Antibody Fv design against an Antitoxin SocA-like Panacea domain

A tryptophan, set in a helix among other aromatic and aliphatic side chains, marks the site addressed here on an Antitoxin SocA-like Panacea domain-containing protein from Eubacteriales. The site is mostly helical and extends into a C-terminal loop ending in two aspartates. The binder is an antibody Fv. All complex structures and binding effects described here are computed, and none is measured.

Target: MDIWTVADWFLKREAMDHSKLEGMVYLSYAWFYALHHQALFETPGFEALPTYIAEPRLFEKYKASGHKKLMFQGDVNVGKEMDAFLESVYRIYAPADGEALSSYLRQSAPYQKARARQGDFRIALKDMQAYYERQVQSDD

Starting design: VH: EVQLQQSGAELVKAGASVKLSCPASGLTFTYFLMHWVKQRPEQGLEWIGRILPVRGSRKFDPKFQGKATITADTSSNTAYLQLSSLTSEDTAVYYCARSGVTTLEYWGQGTTLTVSS VL: DIQMTQSSSSFSVSLGDRVTITCKATEDLENFLAWYQQKPGSAPRLLISGAEFLATGVPSRFSGSGSGKDYTLSITSLQTEDVATYYCQQNADATLTFGGGTKLEIK

The two are predicted to dock like this:
């Protein structure tokens, strides 16, 4: 799936500011990878910015929006099973606004480790995987 | 509407086995974890284990390893709990529940299992 | 093995009270904690996920807080439908563990 389909899926559910959208896309990718060892969309470049996690493609498109709410009114067709997955991510985090969601994410180890590195704020996929996979490890 | 419609009450003799079912309607299993939770009369909740149906991978609380088997059938959207070598300690209500990634969002109504001598 | 302790098994409460229920873990949960409400004869209902995120359809008088090993569920202005047993549950590792439960009883 492409990142734009994921972003539009959330924007169709709720008008939200850029930082909330970024958080939703990040969490969708992180959990899908943790459960299925499969990329939700092509290799992400998530970055630990000073106040939130951003993906460069989404950041470039929406950086000028500030706190304005974004929305999407077109059709989004991801299939029944993917729709249910994205809905489950949305339902967990939807009560938070962009600042609350970003504050929650800043407390996570992948964000903190990325912030600690000099000159490279990319969230390492290995750190993301280790952090989120812990809750879904199996005996077999 | 999403529903976990558990099988009806069971009365089973000690030493036997039982298989409880949790068919889902309006709910897909593909990207979700299916859990089983035990509650003895007037007691708290005990997590038994869970399955990721798409991969068949499972996790159990150590105290239920050897007692419980969890399976799923994605074609019928049904999760199963099998309990072996039943004793009076297995008399309880058994809940199935679905989690997306973190928490048990949807719960079945529970199946009462009574183990008799 | 992460163990979960709810220090009080029951509270006597009055309608309109502010009620606080606590949960303590043996290890840092990194906010991977949920709260459930259970009424007699019914399945548990999710109230809070991620220590602080209110589940869909849960009244705003419920809130969750805490970090590390110590977590709290709060109910402001208690109502009759809030009389139930409340469980915390960790999912910081793949083995889910429930607290022992805290039952609210009307005085």
């Amino acid at each position: 799936m492409d990142i734009w389909t994921v972003a539009d899926w959330f924007l169709k559910r709720e008008a939200m500011d850029h930082s909330k959208l970024e958080g939703m896309v990040y969490l969708s990718y992180a959990w899908f990878y943790a459960l299925h060892h499969q990329a939700l969309f092509e290799t992400p470049g998530f970055e630990a910015l000073p106040t939130y996690i951003a993906e460069p493609r989404l950041f470039e498109k929406y950086k000028a929006s500030g706190h304005k709410k974004l929305m999407f009114q077109g059709d989004v067709n991801v299939g029944k099973e993917m729709d249910a997955f994205l809905e489950s991510v949305y339902r967990i985090y939807a009560p938070a606004d962009g600042e609350a969601l970003s504050s929650y994410l800043r407390q996570s180890a992948p964000y903190q480790k990325a912030r600690a590195r000099q000159g490279d704020f990319r969230i390492a996929l290995k750190d993301m995987q280790a952090y989120y996979e812990r809750q879904v490890q199996s005996d077999d | 509407e999403v529903q976990l419609q558990q099988s009806g009450a069971e009365l089973v003799k000690a030493g036997a086995s039982v298989k409880l079912s949790c068919p889902a309607s309006g709910l897909t299993f593909t990207y979700f974890l299916m859990h089983w939770v035990k509650q003895r009369p007037e007691q708290g909740l005990e997590w038994i284990g869970r399955i990721l149906p798409v991969r068949g991978s499972r996790k159990f609380d150590p105290k239920f390893q050897g007692k419980a088997t969890i399976t799923a059938d994605t074609s019928s959207n049904t999760a199963y709990l099998q309990l072996s070598s039943l004793t009076s300690e297995d008399t309880a209500v058994y809940y199935c529940a679905r989690s997306g990634v973190t928490t048990l969002e949807y719960w079945g109504q529970g199946t009462t299992l009574t183990v008799s001598s | 093995d992460i163990q979960m302790t709810q220090s009080s098994s029951s509270f006597s409460v009055s309608l309109g009270d502010r009620v606080t229920i606590t949960c303590k873990a043996t290890e840092d949960l990194e906010n991977f904690l949920a709260w459930y409400q259970q009424k007699p004869g019914s399945a548990p209902r999710l109230l809070i996920s991620g220590a602080e995120f209110l589940a869909t359809g849960v009244p705003s008088r419920f809130s969750g807080s805490g970090s590390g090993k110590d977590y709290t569920l709060s109910i402001t202005s208690l109502q009759t439908e809030d009389v139930a047993t409340y469980y915390c549950q960790q999912n910081a590792d793949a083995t889910l563990t429930f607290g022992g439960g805290t039952k609210l009883e009307i005085k």

Numbering is sequential along each chain and follows no antibody scheme. Binder residues carry the prefix VH or VL, and unprefixed residues belong to the target. Each mutant is built on and compared with the reference, the best design so far, which is initially the starting design.

1. VL serine 49 to tyrosine edits a framework residue that only grazes Ile92. The mutant is predicted to weaken binding greatly and is discarded. The tyrosine packs against Ile92 and hydrogen-bonds to its backbone, but VH Thr30 loses Glu81, VH Tyr31 loses Met82, and the VH Arg58 backbone loses its bond to Asp140. Accommodating the ring may shift the Fv, so that a local gain brings distant losses.

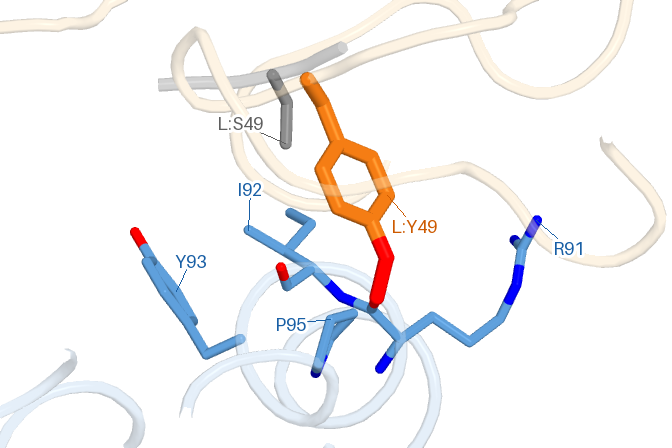
VL serine 49 to tyrosine beside Arg91, Ile92, Tyr93 and Pro95, with the old side chain gray, the new one orange and target residues blue. Throughout, dashed lines are the polar contacts of just the one model drawn; a bond that most other predictions lack is treated as absent in the text.

2. VH arginine 58 to serine alters CDR-H2, where the arginine bonds through its backbone to Asp139 and Asp140 and forms a salt bridge with Asp140. This mutant underperforms in silico by a wide margin. No reliable binding arrangement emerges, so its contacts cannot be read. A long, positive side chain plausibly helps position the acidic tail.

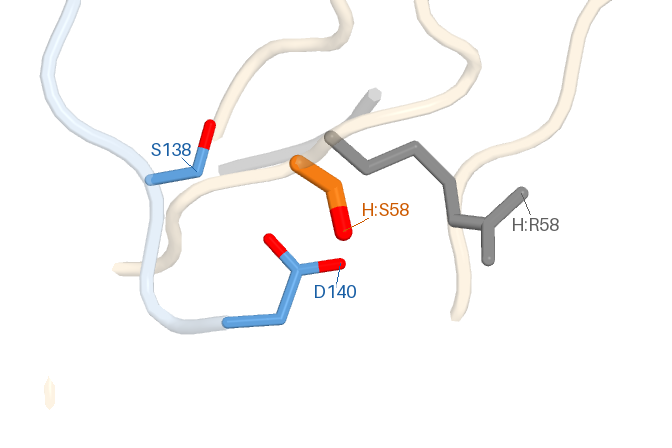
VH arginine 58 to serine, shown with Ser138 and Asp140.

3. VH phenylalanine 32 to histidine is combined with VL phenylalanine 53 to leucine. The former ring rests on Ala84 and Ser88, the latter on Tyr93, Ala96 and Tyr104. Predicted binding is essentially unchanged, and neither edit is kept. The histidine adds hydrogen bonds to Ser88 and the Ala84 backbone, while the leucine holds both tyrosines but loses Ala96. The edits may each be neutral or may offset one another.

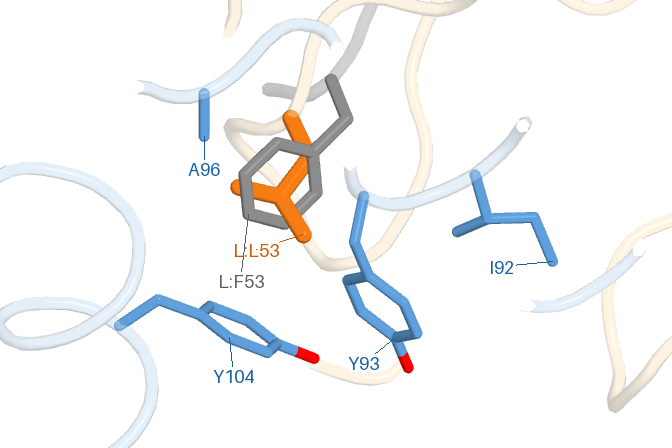
VL phenylalanine 53 to leucine, shown with Ile92, Tyr93, Ala96 and Tyr104.

4. VL aspartate 93 to glutamine changes a CDR-L3 residue in marginal contact with Arg134 and Gln135. The edit is predicted to impair binding and is dropped. Glutamine is equally peripheral, so the contacts do not explain the result, although a negative charge near Arg134 could help from a distance.

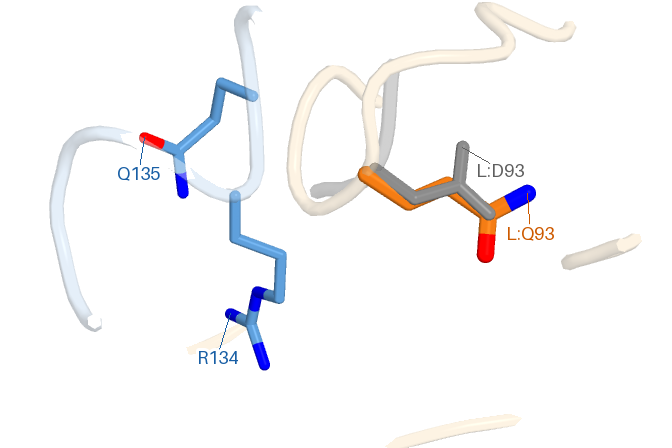
VL aspartate 93 to glutamine, shown with Arg134 and Gln135.

5. VH serine 57 to glycine removes a CDR-H2 side chain at a position that hydrogen-bonds to Ser138. In silico the mutant is level with the reference, which stands. Glycine merely brushes Ser138 and Asp140, while VH Arg55 gains packing on His36 and His37. The lost bond appears either dispensable or compensated.

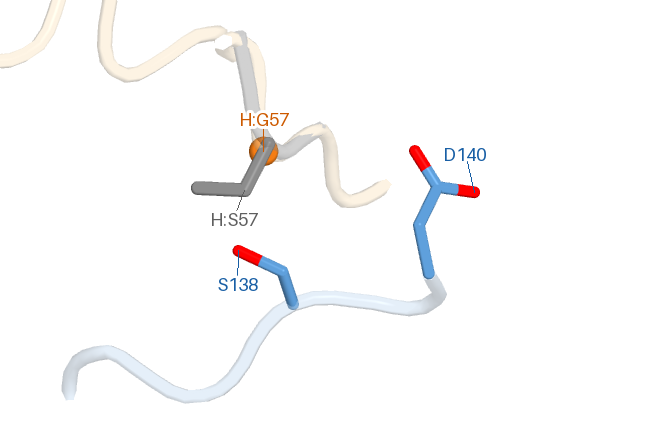
VH serine 57 to glycine, shown with Ser138 and Asp140.

6. VH arginine 55 to serine shortens a CDR-H2 residue that hydrogen-bonds to the Leu35 backbone. Binding is predicted to weaken sharply, and the arginine stays. Serine makes no consistent contact with the target, and VH Arg58 also loses its hold on Asp140. The arginine's reach probably anchors the loop at the end of the Leu35 helix, supporting its neighbours too.

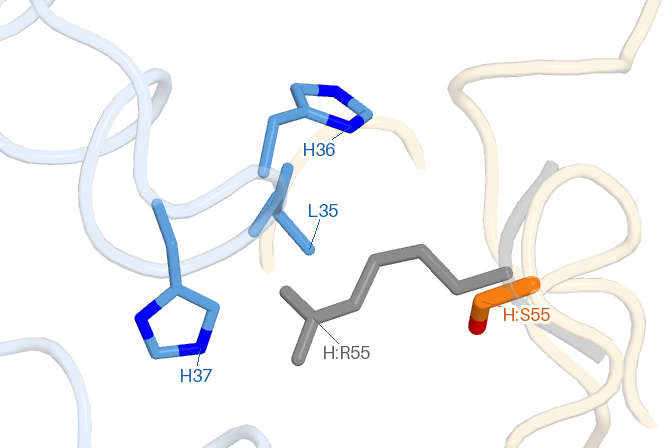
VH arginine 55 to serine, shown with Leu35, His36 and His37.

7. VL phenylalanine 53 to arginine places a charge in CDR-L2, where the ring lies on Tyr93, Ala96 and Tyr104. The mutant underperforms in silico and is set aside. Arginine retains the tyrosines and loses Ala96, just as leucine does in mutant 3. That loss alone is therefore an unlikely cause, and this largely nonpolar patch more probably disfavors charge.

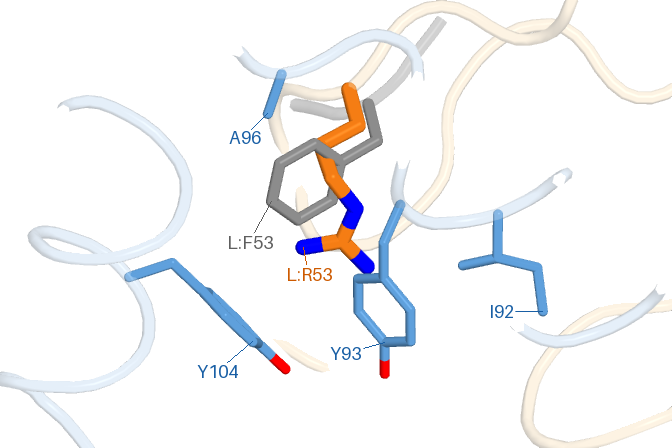
VL phenylalanine 53 to arginine, shown with Ile92, Tyr93, Ala96 and Tyr104.

8. VL alanine 55 to leucine enlarges a CDR-L2 residue with no persistent target contact. The edit is predicted to improve binding, and this mutant becomes the reference. Leucine lightly touches Arg91, Ile92 and Pro95. Nearby, VH Tyr106 trades its hydrogen bond to Arg91 for packing, and the VH Glu105 backbone bonds to that arginine. Farther off, VH Thr28 gains a bond to Glu81, while VH Arg58 gives up its salt bridge. The benefit may be largely indirect, arising from a better fit around Arg91.

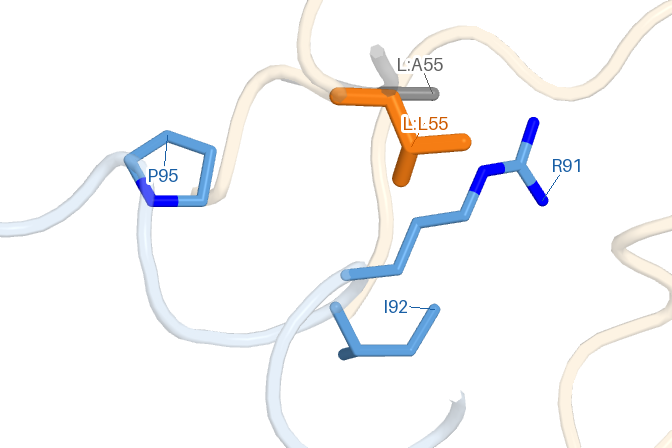
VL alanine 55 to leucine, shown with Arg91, Ile92 and Pro95.

9. VH valine 101 to phenylalanine accompanies VL asparagine 31 to histidine. The valine, in CDR-H3, packs on Trp31 and Ile92, and the asparagine, in CDR-L1, hydrogen-bonds to Gln107. Together the edits are predicted to strengthen binding, and both enter the reference. Phenylalanine keeps the valine's partners and adds Ser88, Val89 and Tyr93, while histidine preserves the Gln107 bond. Fuller occupation of a hydrophobic pocket is a plausible contribution, but this comparison cannot divide the credit.

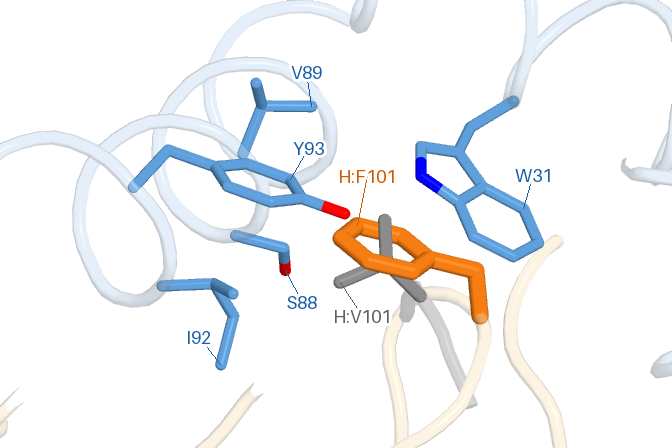
VH valine 101 to phenylalanine, shown with Trp31, Ser88, Val89, Ile92 and Tyr93.

10. VH phenylalanine 101 to asparagine puts a small amide in place of the ring contacting Trp31, Ser88, Val89, Ile92 and Tyr93. Relative to the reference, the mutant underperforms in silico and is not retained. Asparagine touches only Trp31, which neighbouring VH Thr102 no longer reaches. This single edit suggests that the pocket needs nonpolar bulk.

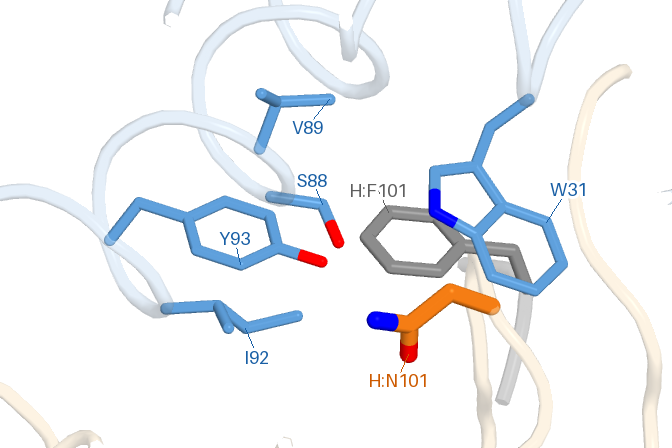
VH phenylalanine 101 to asparagine, shown with Trp31, Ser88, Val89, Ile92 and Tyr93.

11. VH phenylalanine 101 to tyrosine is paired with VL alanine 94 to valine. The phenylalanine occupies the pocket beside Trp31, while the alanine packs on Gln137 and shares a backbone hydrogen bond with Arg134. The pair is predicted to impair binding, so the reference holds. Tyrosine keeps Trp31 but turns from Val89, Ile92 and Tyr93 toward Val136, hydrogen-bonding to Gln135 and the Tyr132 backbone. Valine packs on Gln135 and Gln137 but lacks the Arg134 bond. Either the vacated pocket or the broken backbone pairing could be responsible.

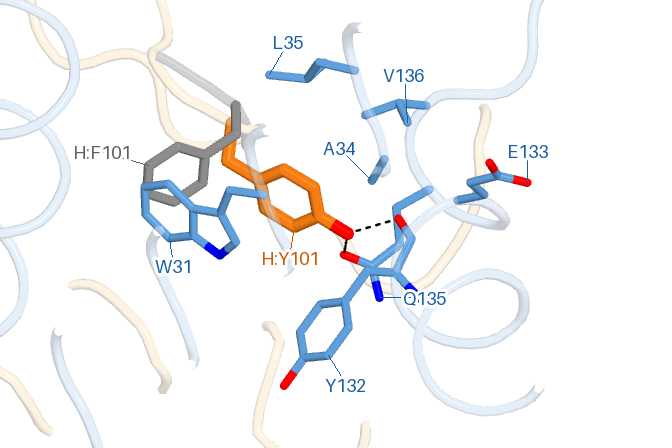
VH phenylalanine 101 to tyrosine, shown with Trp31, Leu35, Tyr132, Gln135 and Val136.

12. VL phenylalanine 32 to tyrosine adds a hydroxyl to a CDR-L1 ring lying against Trp31, Tyr131 and Gln135. No appreciable change in binding is predicted, and phenylalanine remains. Tyrosine hydrogen-bonds to Tyr131 and still packs there and on Gln135, but no longer on Trp31. The exchange seems roughly even.

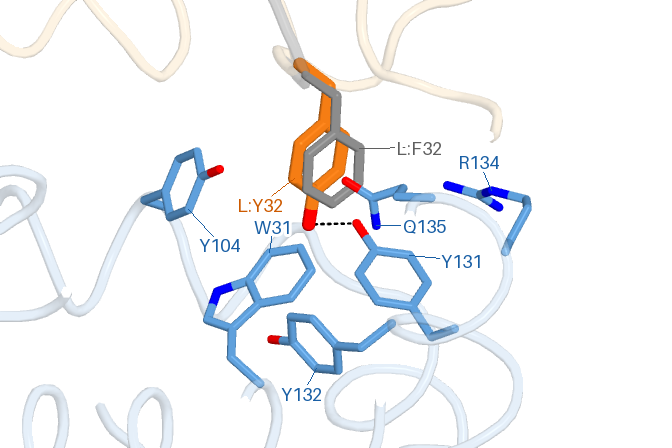
VL phenylalanine 32 to tyrosine, shown with Trp31, Tyr131, Arg134 and Gln135.

13. VH tyrosine 31 to arginine is made with VH arginine 58 to glutamine. In the reference, the CDR-H1 tyrosine packs on His36 and Glu81 and bonds to His36 through its backbone, while the arginine pairs backbones with Asp139. The mutant is predicted to weaken binding and goes no further. VH Arg31 keeps the tyrosine's contacts and adds a salt bridge to Glu81. VH Gln58, however, scarcely meets Asp139, and the bonds from VH Arg50 to Ser138 and VH Phe60 to Asp139 disappear. A loosened tail would agree with mutant 2, although neither edit is isolated here.

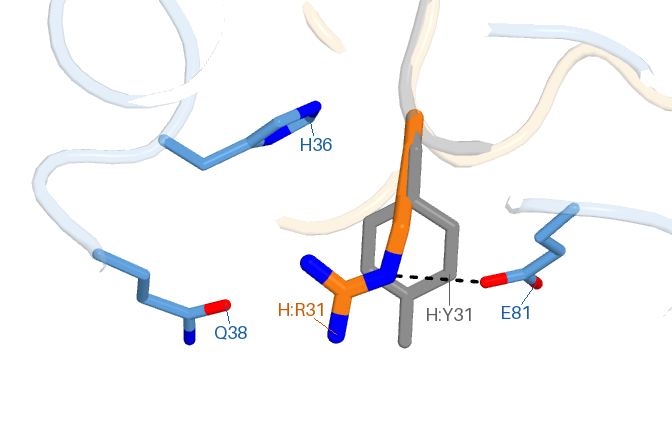
VH tyrosine 31 to arginine, shown with His36, Gln38 and Glu81.

14. VH glycine 100 to alanine adds a methyl group in CDR-H3, where glycine skims Leu35 and Ser88. The mutant outperforms the reference in silico and replaces it. Alanine packs on Phe85, and VH Tyr31 regains Phe32 and Met82, although some packing on Ser88, Arg91 and Ile92 is lost elsewhere. The methyl probably fills a small gap and may also stiffen the loop.

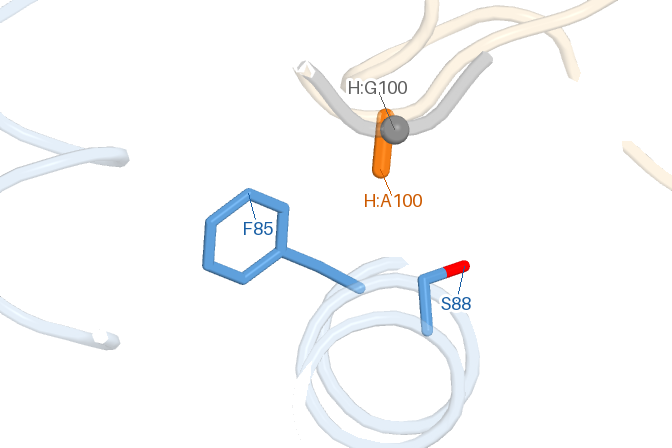
VH glycine 100 to alanine, shown with Phe85 and Ser88.

Mutant 14 is the best design overall, with a confidently modelled interface and predicted binding far stronger than at the start. It carries VH glycine 100 to alanine, VH valine 101 to phenylalanine, VL asparagine 31 to histidine and VL alanine 55 to leucine.

Final design: VH: EVQLQQSGAELVKAGASVKLSCPASGLTFTYFLMHWVKQRPEQGLEWIGRILPVRGSRKFDPKFQGKATITADTSSNTAYLQLSSLTSEDTAVYYCARSAFTTLEYWGQGTTLTVSS VL: DIQMTQSSSSFSVSLGDRVTITCKATEDLEHFLAWYQQKPGSAPRLLISGAEFLLTGVPSRFSGSGSGKDYTLSITSLQTEDVATYYCQQNADATLTFGGGTKLEIK

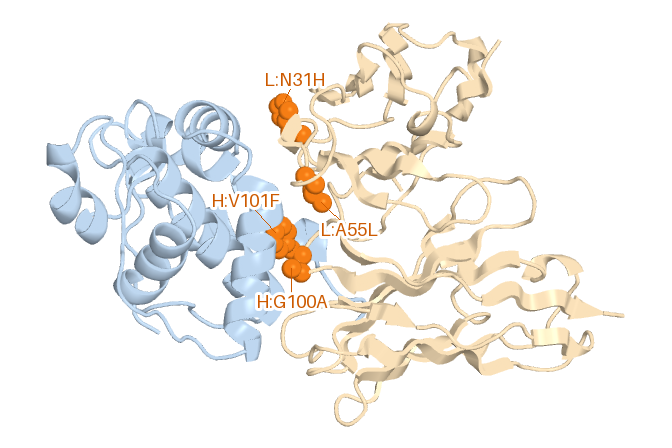
The whole final complex, with the target pale blue, the binder pale orange and side chains that differ from the start as orange spheres.

On the helical face, the predictions favor nonpolar side chains of matched size: phenylalanine at VH 101 among Trp31, Val89, Ile92 and Tyr93, alanine at VH 100 against Phe85, and leucine at VL 55 beside Arg91. Aromatic rings at VH 31, VL 32 and VL 53 extend this packing, and an uncharged side chain seems preferred at VL 53.

Around the target's tail, the predictions favor keeping VH Arg58 and VL Asp93, with VH Arg55 reaching across to the Leu35 to His37 segment. The modelled tail is held by VH Arg50, a salt bridge from VH Lys59, and backbone bonds from VH 58, VH 60 and VL 94. The changes to avoid are shortening VH Arg55 or VH Arg58, placing a bulky ring at VL 49, and putting a small polar residue at VH 101. Added hydrogen bonds or salt bridges bring no predicted gain in these mutants when established packing or backbone pairing is lost alongside them.